# Designing a minibinder against a DUF4437 domain-containing protein

The target, a DUF4437 domain-containing protein from Pseudomonadota: MGAMNYVSLVAGLALSLTVSGVYGADDLPSGAVRITPKELKWGPGRLPGQELAPLLGDGTKPGPYVQRVKFPANYTAQAHSHPEDRTYTVISGTWYVGYGDKLDPAKLKALPAGSFHTEPANVSHFVVTKKEGAIVQISGTGPTATKFVDPAHAPKK

The starting design, a helical minibinder of 85 residues: EELDEEEEELADLFIEAAPKVKKMTLGEALDLADDEEEEDVAMFIYLIVMGGPKNREEYEKNLKILIKRFGKEKVRKMLKKILSR

Structure prediction before any mutation:
């Protein structure tokens, strides 16, 4: 056994480092999360051109999740919805969001960093970013999915 | 409602600009802007055109939205920037 906290294997930190997020090798309580922006593990997002970094849980599975999504500059997400309630906090850049079944620029509201908005379950919305792009932090209860109002706007498969 | 004469002229410019807008990316449209409000004008024009208005009547409806939000002069200025490309 080793006691369950025997990350004594991590004792070789200097040279056998194989694990992301090992900087500052924390002895956190079970279930605790404490990470800096540089420790985020960015990978491909759920839509082309996006990146995603998990903070808590996994949005593809049942249960609570928190993730950050990086939207590139000059990006358009056409009208779509998700099956779960979501909350959004704008971390950086400006998030132009509107609600409805068709992207309508008259319905967009600019949400700069620090802003908050929600996406109730199955409510269609659309997003645009300008030259800054945007990073948003999203929370919800998975599993999540994305359903475009117009199927032609969905990424190809 | 009916368009006045200036609005009829702006509708002509908007329709004339549409083929050029269809050949742009959003980033290229935003690059025409000199400030943040002009970026919004460019973004609105871009998104309207890419939304695919089918005839003059649809362009006129969208033009009224543009004018109400930004005023005729800013809309004219951006349409002329697009056409001069």
């Amino acid at each position: 056994m080793g006691a369950m906290n025997y990350v004594s294997l991590v004792a070789g930190l200097a040279l056998s480092l194989t694990v992301s997020g090992v900087y500052g090798a924390d002895d956190l309580p079970s279930g605790a999360v404490r990470i800096t922006p540089k420790e985020l593990k960015w990978g491909p997002g759920r839509l082309p051109g996006q990146e995603l970094a998990p903070l808590l849980g996994d949005g593809t599975k049942p249960g609570p999740y928190v993730q950050r999504v990086k939207f590139p500059a000059n990006y358009t997400a056409q009208a779509h919805s998700h099956p779960e309630d979501r909350t959004y906090t704008v971390i950086s850049g400006t998030w132009y969001v509107g609600y409805g079944d068709k992207l309508d620029p008259a319905k967009l509201k600019a949400l700069p960093a620090g802003s908050f908005h929600t996406e109730p379950a199955n409510v269609s919305h659309f997003v645009v970013t300008k030259k800054e792009g945007a990073i948003v932090q999203i929370s919800g209860t998975g599993p999540t999915a994305t359903k475009f109002v117009d199927p032609a706007h969905a990424p190809k498969k | 409602e009916e368009l006045d004469e200036e609005e009829e002229e702006l509708a002509d410019l908007f329709i004339e600009a549409a083929p050029k807008v269809k050949k742009m990316t959003l980033g290229e449209a935003l690059d025409l802007a000199d400030d943040e409000e002009e970026e919004d004008v460019a973004m609105f024009i871009y998104l309207i055109v890419m939304g695919g208005p089918k005839n003059r009547e649809e362009y006129e409806k969208n033009l009224k939205i543009l004018i109400k939000r930004f005023g005729k002069e800013k809309v004219r200025k951006m349409l002329k920037k697009i056409l001069s490309r």

The site on the target combines strand residues (Asn74, Tyr75, Thr76, Val128, Thr129), loop residues (Lys102, Leu103, Asp104, Leu108, Lys130, Lys131) and the helical pair Pro105 and Ala106.

The binder initially meets it with two helices. On helix 2, Leu26 rests against the target's Asn74, Leu30 lies along Lys130, and Asp31 forms a salt bridge with Lys131. On helix 3, Glu39 pairs with both lysines, Asp40 and Met43 meet Lys130, Phe44 covers Pro105 and Ala106, and Leu47 touches Leu103 and Pro105.

All structures and binding effects here are predictions from modelled interfaces, not measurements. Each candidate is built on, and compared with, the best design so far, called the template. Mutations always refer to the binder.

## 1. V41L

Once V41L is in the sequence, predicted affinity is about the same. Position 41, on helix 3, has no lasting contact with the target as either valine or leucine, which probably explains why the extra carbon matters so little. The binder's Met43 picks up contact with the target's Leu108 without evident benefit, and the template stays.

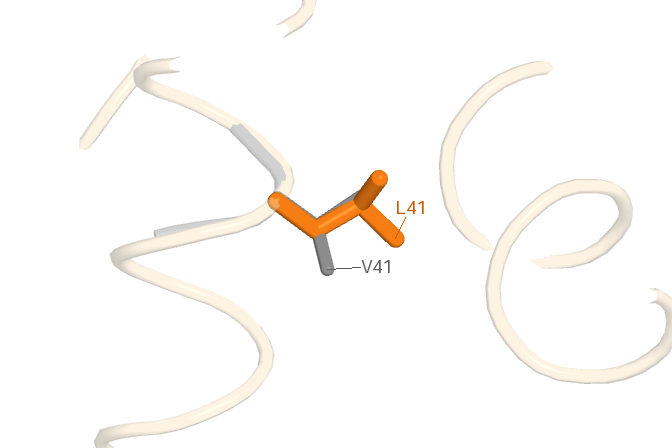
V41L, with the old side chain in gray and the new in orange; target residues, blue in these close-ups, are too distant to be drawn here. These views use one predicted model apiece and draw its polar contacts as dashes; the description keeps to bonds found in a majority of the models.

## 2. L26E + G27H + F44R

If L26E + G27H + F44R is made, binding is likely to be far poorer. In the template, Leu26 and, faintly, Gly27 touch the target's Asn74, while Phe44 covers Pro105 and Ala106. The candidate cannot be placed reliably on the target, so its contacts are unknown. Charges replacing two nonpolar contacts are a plausible cause, though histidine could also crowd the space left by glycine.

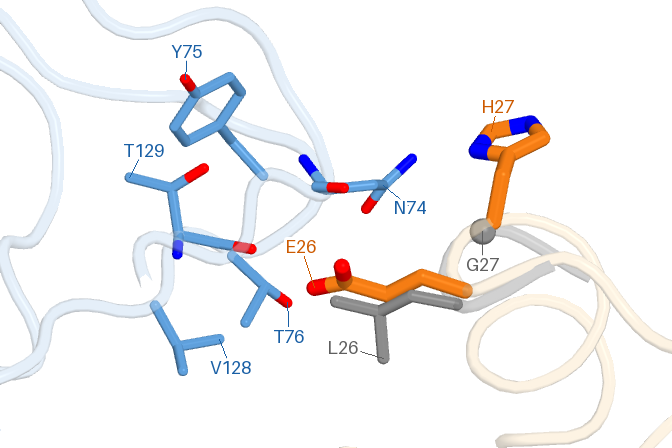
L26E + G27H laid onto the template's pose, near the target's Asn74, Tyr75, Thr76, Val128 and Thr129.

## 3. D31W

Carrying D31W, the modelled complex appears less stable than the template's. Asp31 on helix 2 offers a negative charge to the target's Lys131, which tryptophan cannot do. The new binding geometry is uncertain, so the cost could come from the lost salt bridge, the bulky ring, or both.

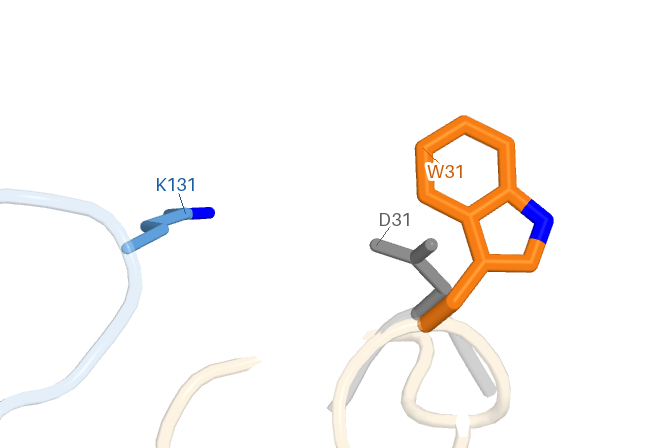
D31W beside the target's Lys131.

## 4. L30M + F44H + L47V

The L30M + F44H + L47V candidate is predicted to be a far worse binder than the template, and it has no dependable pose. Methionine is a more flexible partner than leucine for the target's Lys130, histidine is more polar than phenylalanine over Pro105 and Ala106, and valine has less reach toward Leu103. Modest changes may add up, but their shares cannot be separated.

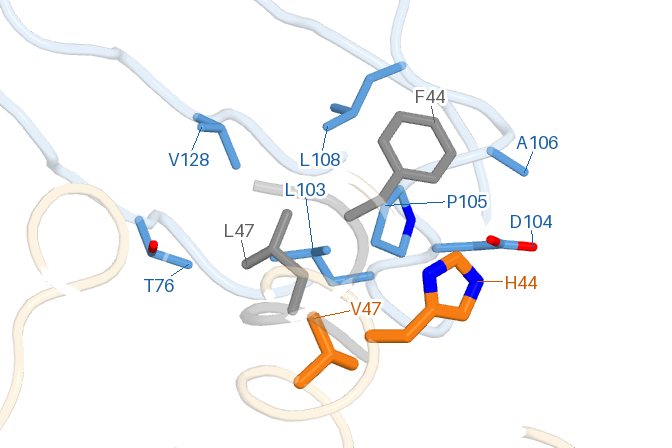
L47V + F44H with the target's Thr76, Leu103, Asp104, Pro105, Ala106, Leu108 and Val128.

## 5. M43Q + G51H

With M43Q + G51H in the sequence, expected affinity is much lower. Met43 lies against the target's Lys130, and Gly51, farther along helix 3, just grazes Lys102. No trustworthy arrangement emerges for the candidate. Glutamine may be too polar to replace methionine, or histidine too large to replace glycine.

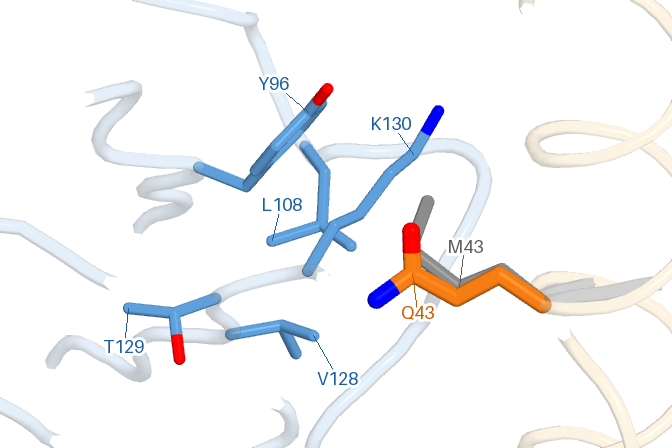
M43Q laid onto the template's pose, among the target's Tyr96, Leu108, Val128, Thr129 and Lys130.

## 6. E36D + E39A

If E36D + E39A is made, binding is likely to be poorer. Glu36 hardly reaches the target, whereas Asp36 makes a salt bridge and a backbone hydrogen bond with its Lys130. Ala39, however, keeps only a faint touch on Lys130, giving up the glutamate's packing there and its salt bridges to Lys130 and Lys131.

Elsewhere, the binder's Asp40 gains packing and a hydrogen bond with Tyr96, Ile48 meets Pro105, and Phe44 loses Ala106. The new contacts apparently fail to repay the lost ones, and the template stays.

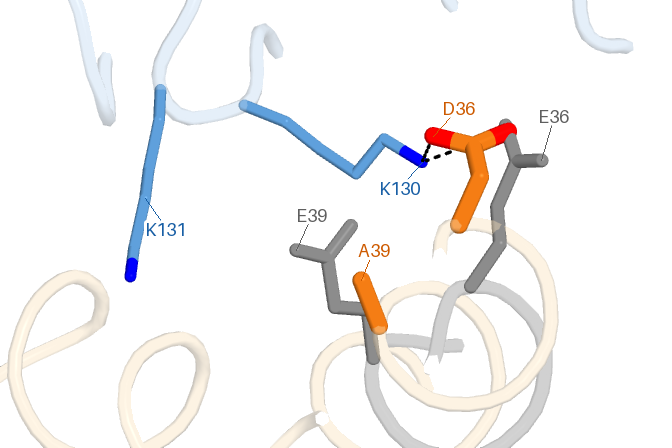
E39A + E36D beside the target's Lys130 and Lys131.

## 7. L30F + F44W

Carrying L30F + F44W, the modelled complex appears more stable than the template's. Phe30 keeps the leucine's contact with the target's Lys130 and also reaches Asn74. Trp44 covers Pro105 and Ala106, as phenylalanine did, but with a broader ring.

Aromatic faces suit both the proline ring and the hydrocarbon stem of lysine, so fuller packing may explain the gain, despite the loss of the salt bridge from the binder's Glu39 to Lys131. Neither mutation can be credited alone, and both enter the template.

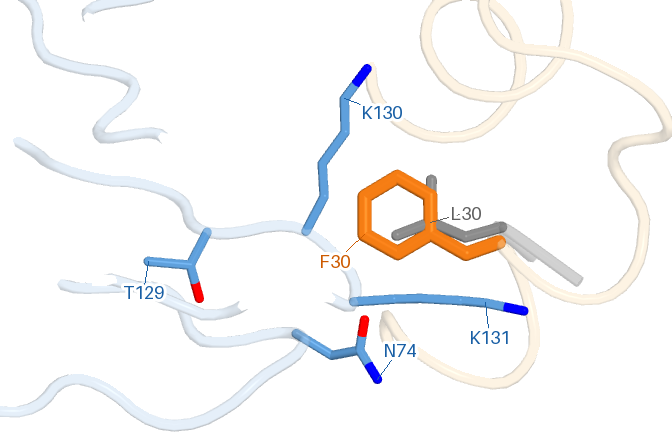
L30F with the target's Asn74, Thr129, Lys130 and Lys131.

## 8. L26Y + D40E + L47A

Against this target, L26Y + D40E + L47A gives a far worse predicted binder, whose position is unresolved. In the new template, Leu47 touches the target's Leu103, Pro105 and Val128, a nonpolar patch that alanine would probably leave uncovered. Tyrosine also adds bulk by Asn74, and glutamate lengthens the acid that pairs with Lys130, so either could contribute.

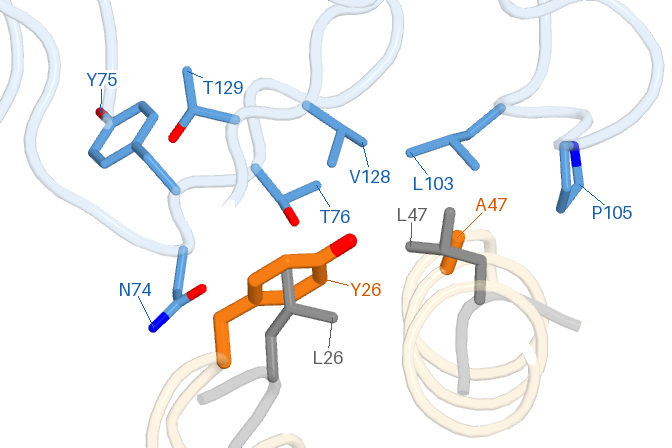
L26Y + L47A with the target's Asn74, Tyr75, Thr76, Leu103, Pro105, Val128 and Thr129.

## 9. W44I

Once W44I is in the sequence, predicted affinity is much lower. Isoleucine still touches the target's Pro105 but no longer reaches Ala106. The effects spread: the binder's Phe30 loses Asn74 and Asp40 loses its salt bridge to Lys130, while Asp40 and Met43 take up contact with Tyr96.

This single mutation suggests that being hydrophobic is not enough at position 44. A broad, flat ring seems to help hold the rest of the interface in place, so Trp44 stays.

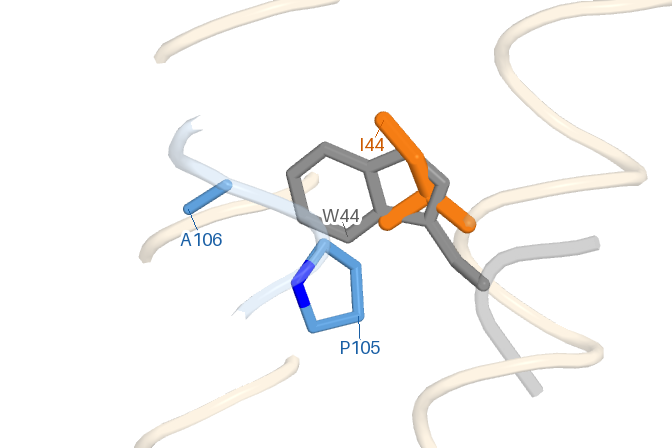
W44I beside the target's Pro105 and Ala106.

## 10. G27S + F30E

If G27S + F30E is made, binding is likely to be much poorer. Gly27 skims the target's Asn74, and Phe30 lies against Asn74 and Lys130. Glutamate might seem a natural partner for that lysine, but the candidate finds no convincing pose. Losing the ring's packing may outweigh any attraction, although serine could also be at fault.

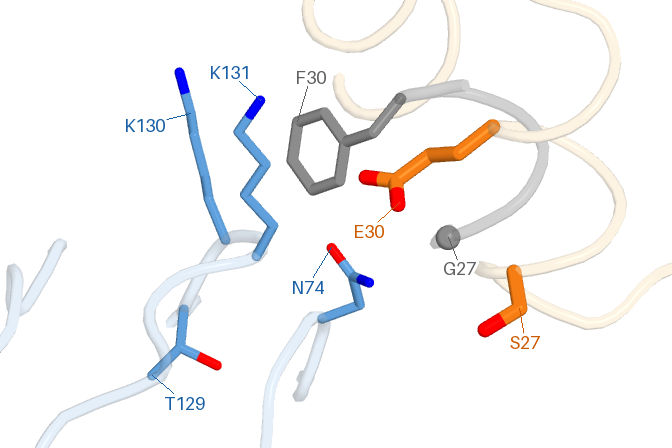
F30E + G27S with the target's Asn74, Thr129, Lys130 and Lys131.

## 11. L26A + D40E + W44Y

Carrying L26A + D40E + W44Y, the modelled complex appears far less stable, and its geometry is unclear. Alanine shortens the side chain facing the target's Asn74, glutamate may displace the charge facing Lys130, and tyrosine offers a smaller ring to Pro105 and Ala106. Keeping an acid and an aromatic does not preserve this combination, but tyrosine itself cannot be singled out.

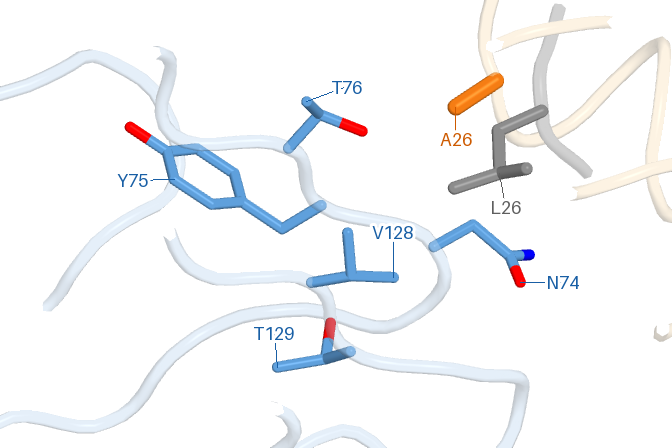
L26A near the target's Asn74, Tyr75, Thr76, Val128 and Thr129.

## 12. F30R + L47V

The F30R + L47V candidate is expected to bind far worse than the template. Arginine would put a positive charge where Phe30 meets the target's Asn74 and Lys130, close to Lys131. Valine shortens the side chain covering Leu103, Pro105 and Val128. Repulsion and lost packing are both reasonable inferences, with no reliable pose to confirm either.

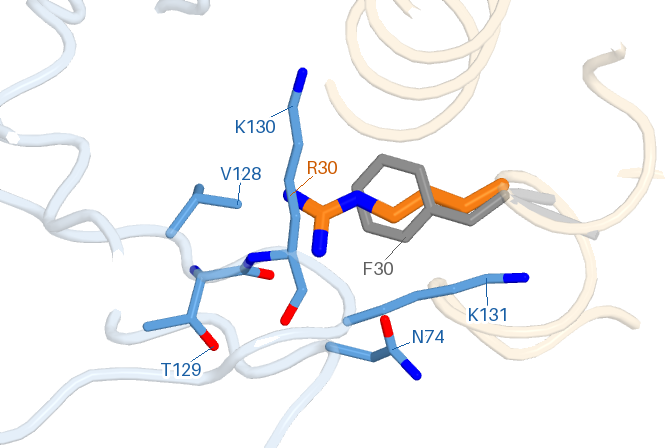
F30R laid onto the template's pose, by the target's Asn74, Val128, Thr129, Lys130 and Lys131.

## 13. L26F + D40R + L47N

With L26F + D40R + L47N in place, predicted affinity is much lower. The mutations enlarge the side chain at the target's Asn74, reverse the charge facing Lys130, and offer a polar amide to Leu103, Pro105 and Val128. The last two look chemically mismatched, though the candidate's placement is too uncertain to assign blame.

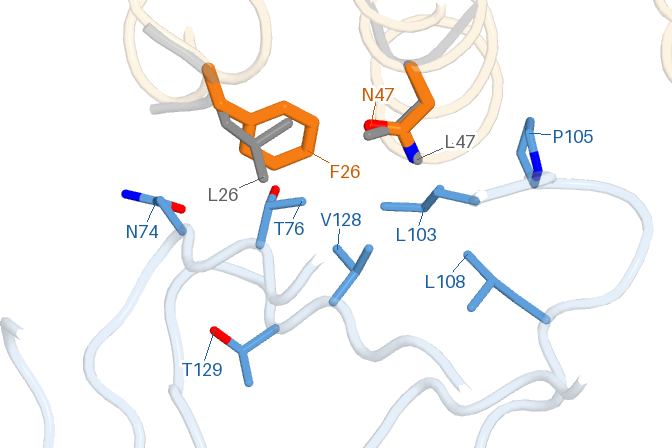
L26F + L47N laid onto the template's pose, with the target's Asn74, Thr76, Leu103, Pro105, Leu108, Val128 and Thr129.

## 14. L26A + F30Y + W44D

If L26A + F30Y + W44D is made, binding is likely to be far poorer, and no clear pose remains. A small, charged aspartate is an unlikely substitute for tryptophan over the target's Pro105 and Ala106. That could mask whatever follows from trimming Leu26 near Asn74 or adding a hydroxyl to the ring against Lys130.

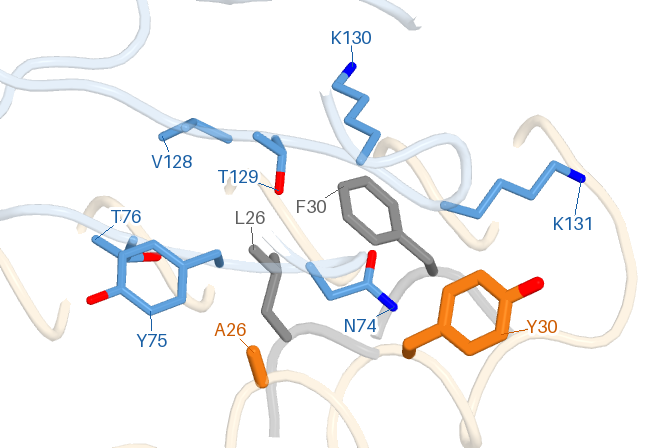
F30Y + L26A with the target's Asn74, Tyr75, Thr76, Val128, Thr129, Lys130 and Lys131.

## 15. I65K

Carrying I65K, the modelled complex appears more stable than the template's. Ile65, on helix 4, has no persistent contact with the target. Lysine, longer and positively charged, forms a salt bridge with the target's Asp104, next to the proline that the binder's Trp44 covers.

The gain most likely comes from this pairing, which extends the interface at no apparent cost to the existing packing. Lys65 enters the template.

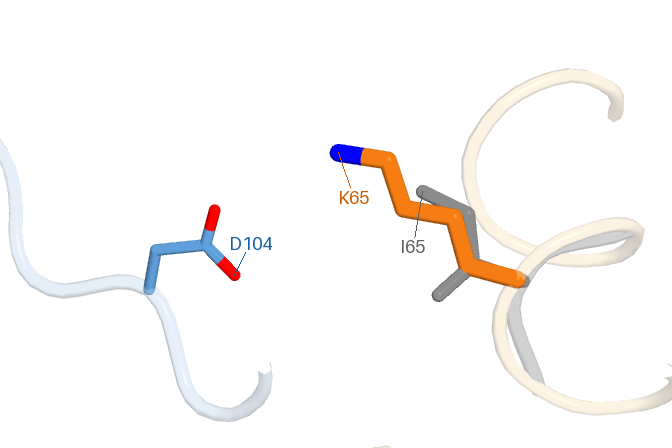
I65K beside the target's Asp104.

## 16. L26I + F30E + W44V

The L26I + F30E + W44V candidate is predicted to be a far worse binder, with no settled position on the target. Isoleucine reshapes the side chain at Asn74, while the other mutations remove the rings lying on Lys130 and on Pro105 and Ala106. The result fits the losses seen with Glu30 in candidate 10 and with a branched residue at position 44 in candidate 9.

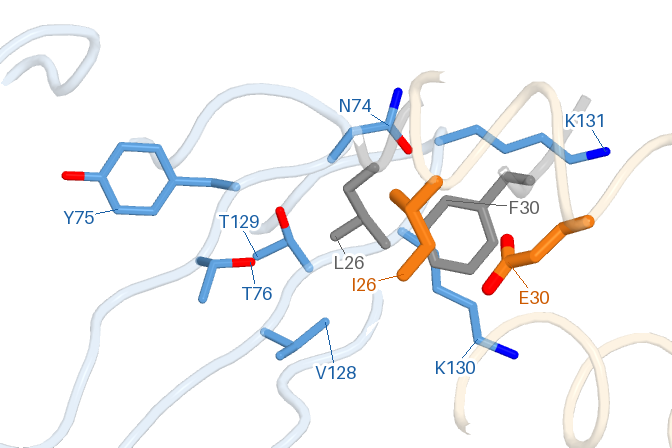
L26I + F30E with the target's Asn74, Tyr75, Thr76, Val128, Thr129, Lys130 and Lys131.

## 17. D40K + L47F + G51P

Once D40K + L47F + G51P is in the sequence, expected affinity is much lower. Leu47 touches the target's Leu103 and Pro105 in the current template, and Phe47 extends this to Thr76 and Val128. But Lys40 loses the aspartate's salt bridge to Lys130, and Pro51 loses the backbone hydrogen bond that Gly51 now makes to Lys102.

The binder's Phe30 also leaves Asn74, and Lys65 parts from Asp104. Reversing a charge and putting proline into a helix may well overwhelm any benefit from wider packing. The template stays.

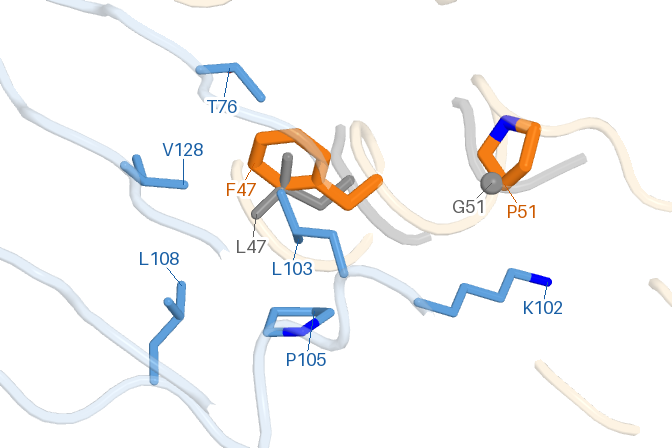
L47F + G51P with the target's Thr76, Lys102, Leu103, Pro105, Leu108 and Val128.

## 18. L47F + I48F + G51A

If L47F + I48F + G51A is made, binding is likely to be far better. Phe47 again spans the target's Thr76, Leu103, Pro105 and Val128, and Phe48 sits against Pro105, which isoleucine only brushed. Ala51 gives up the hydrogen bond to Lys102 and keeps a slight touch, while the binder's Phe30 loses Asn74.

Extra aromatic packing around the proline, perhaps aided by alanine's preference for helices, is a reasonable explanation, though no mutation is isolated. Since Phe47 has the same partners as in candidate 17, that loss more probably arose from D40K or G51P. All three mutations are kept.

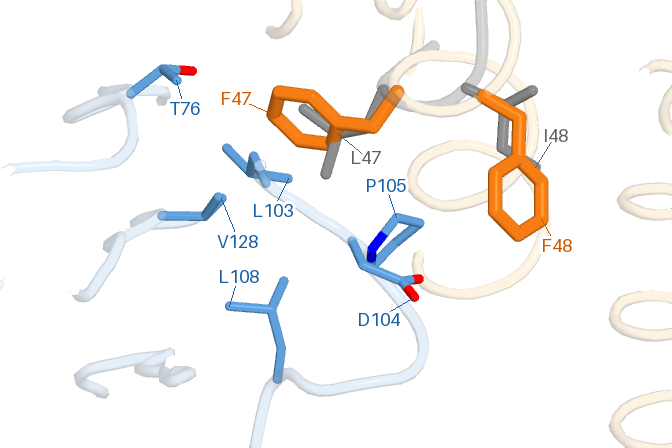
L47F + I48F with the target's Thr76, Leu103, Asp104, Pro105, Leu108 and Val128.

## The final design and what the target asks of a binder

Candidate 18 is the best overall. It carries L30F + F44W + L47F + I48F + G51A + I65K and is predicted, with a confidently modelled interface, to bind far better than the starting design.

Its sequence: EELDEEEEELADLFIEAAPKVKKMTLGEAFDLADDEEEEDVAMWIYFFVMAGPKNREEYEKNLKKLIKRFGKEKVRKMLKKILSR

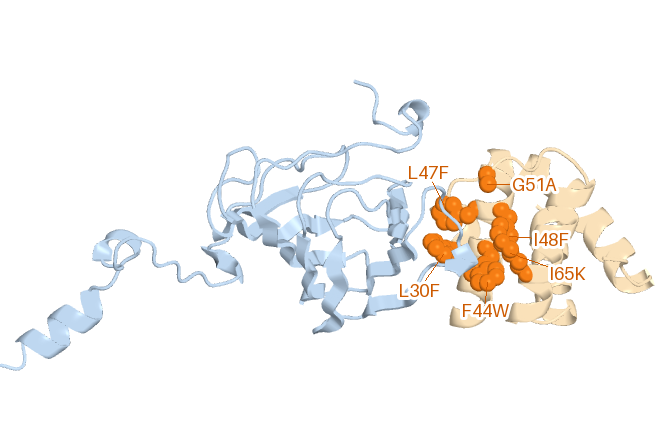
The whole final complex, with the target in pale blue, the binder in pale orange, and side chains that differ from the start as orange spheres.

The predictions favor aromatic side chains around the target's Pro105. The binder's Trp44 covers Pro105 and Ala106 and, in the final model, hydrogen bonds to the proline's backbone. Phe48 also meets the proline, and Phe47 reaches from it to Thr76, Leu103 and Val128. Nonpolar support comes from Leu26 against the target's Asn74, Phe30 against Lys130, and Met43 against Leu108.

They also favor complementary charges on either side of this packing: acids at binder positions 39 and 40 for the target's Lys130, and lysine at 65 for its Asp104.

The clearest substitutions to avoid, each tested alone, are isoleucine at 44 and tryptophan at 31. Candidates with several mutations argue more tentatively against charges at 30 or 44, small or polar residues at 47, alanine at 39, positive residues at 40, and proline or histidine at 51. Overall, the models favor broad rings on the proline-centered patch, flanked by charges opposite to the target's own.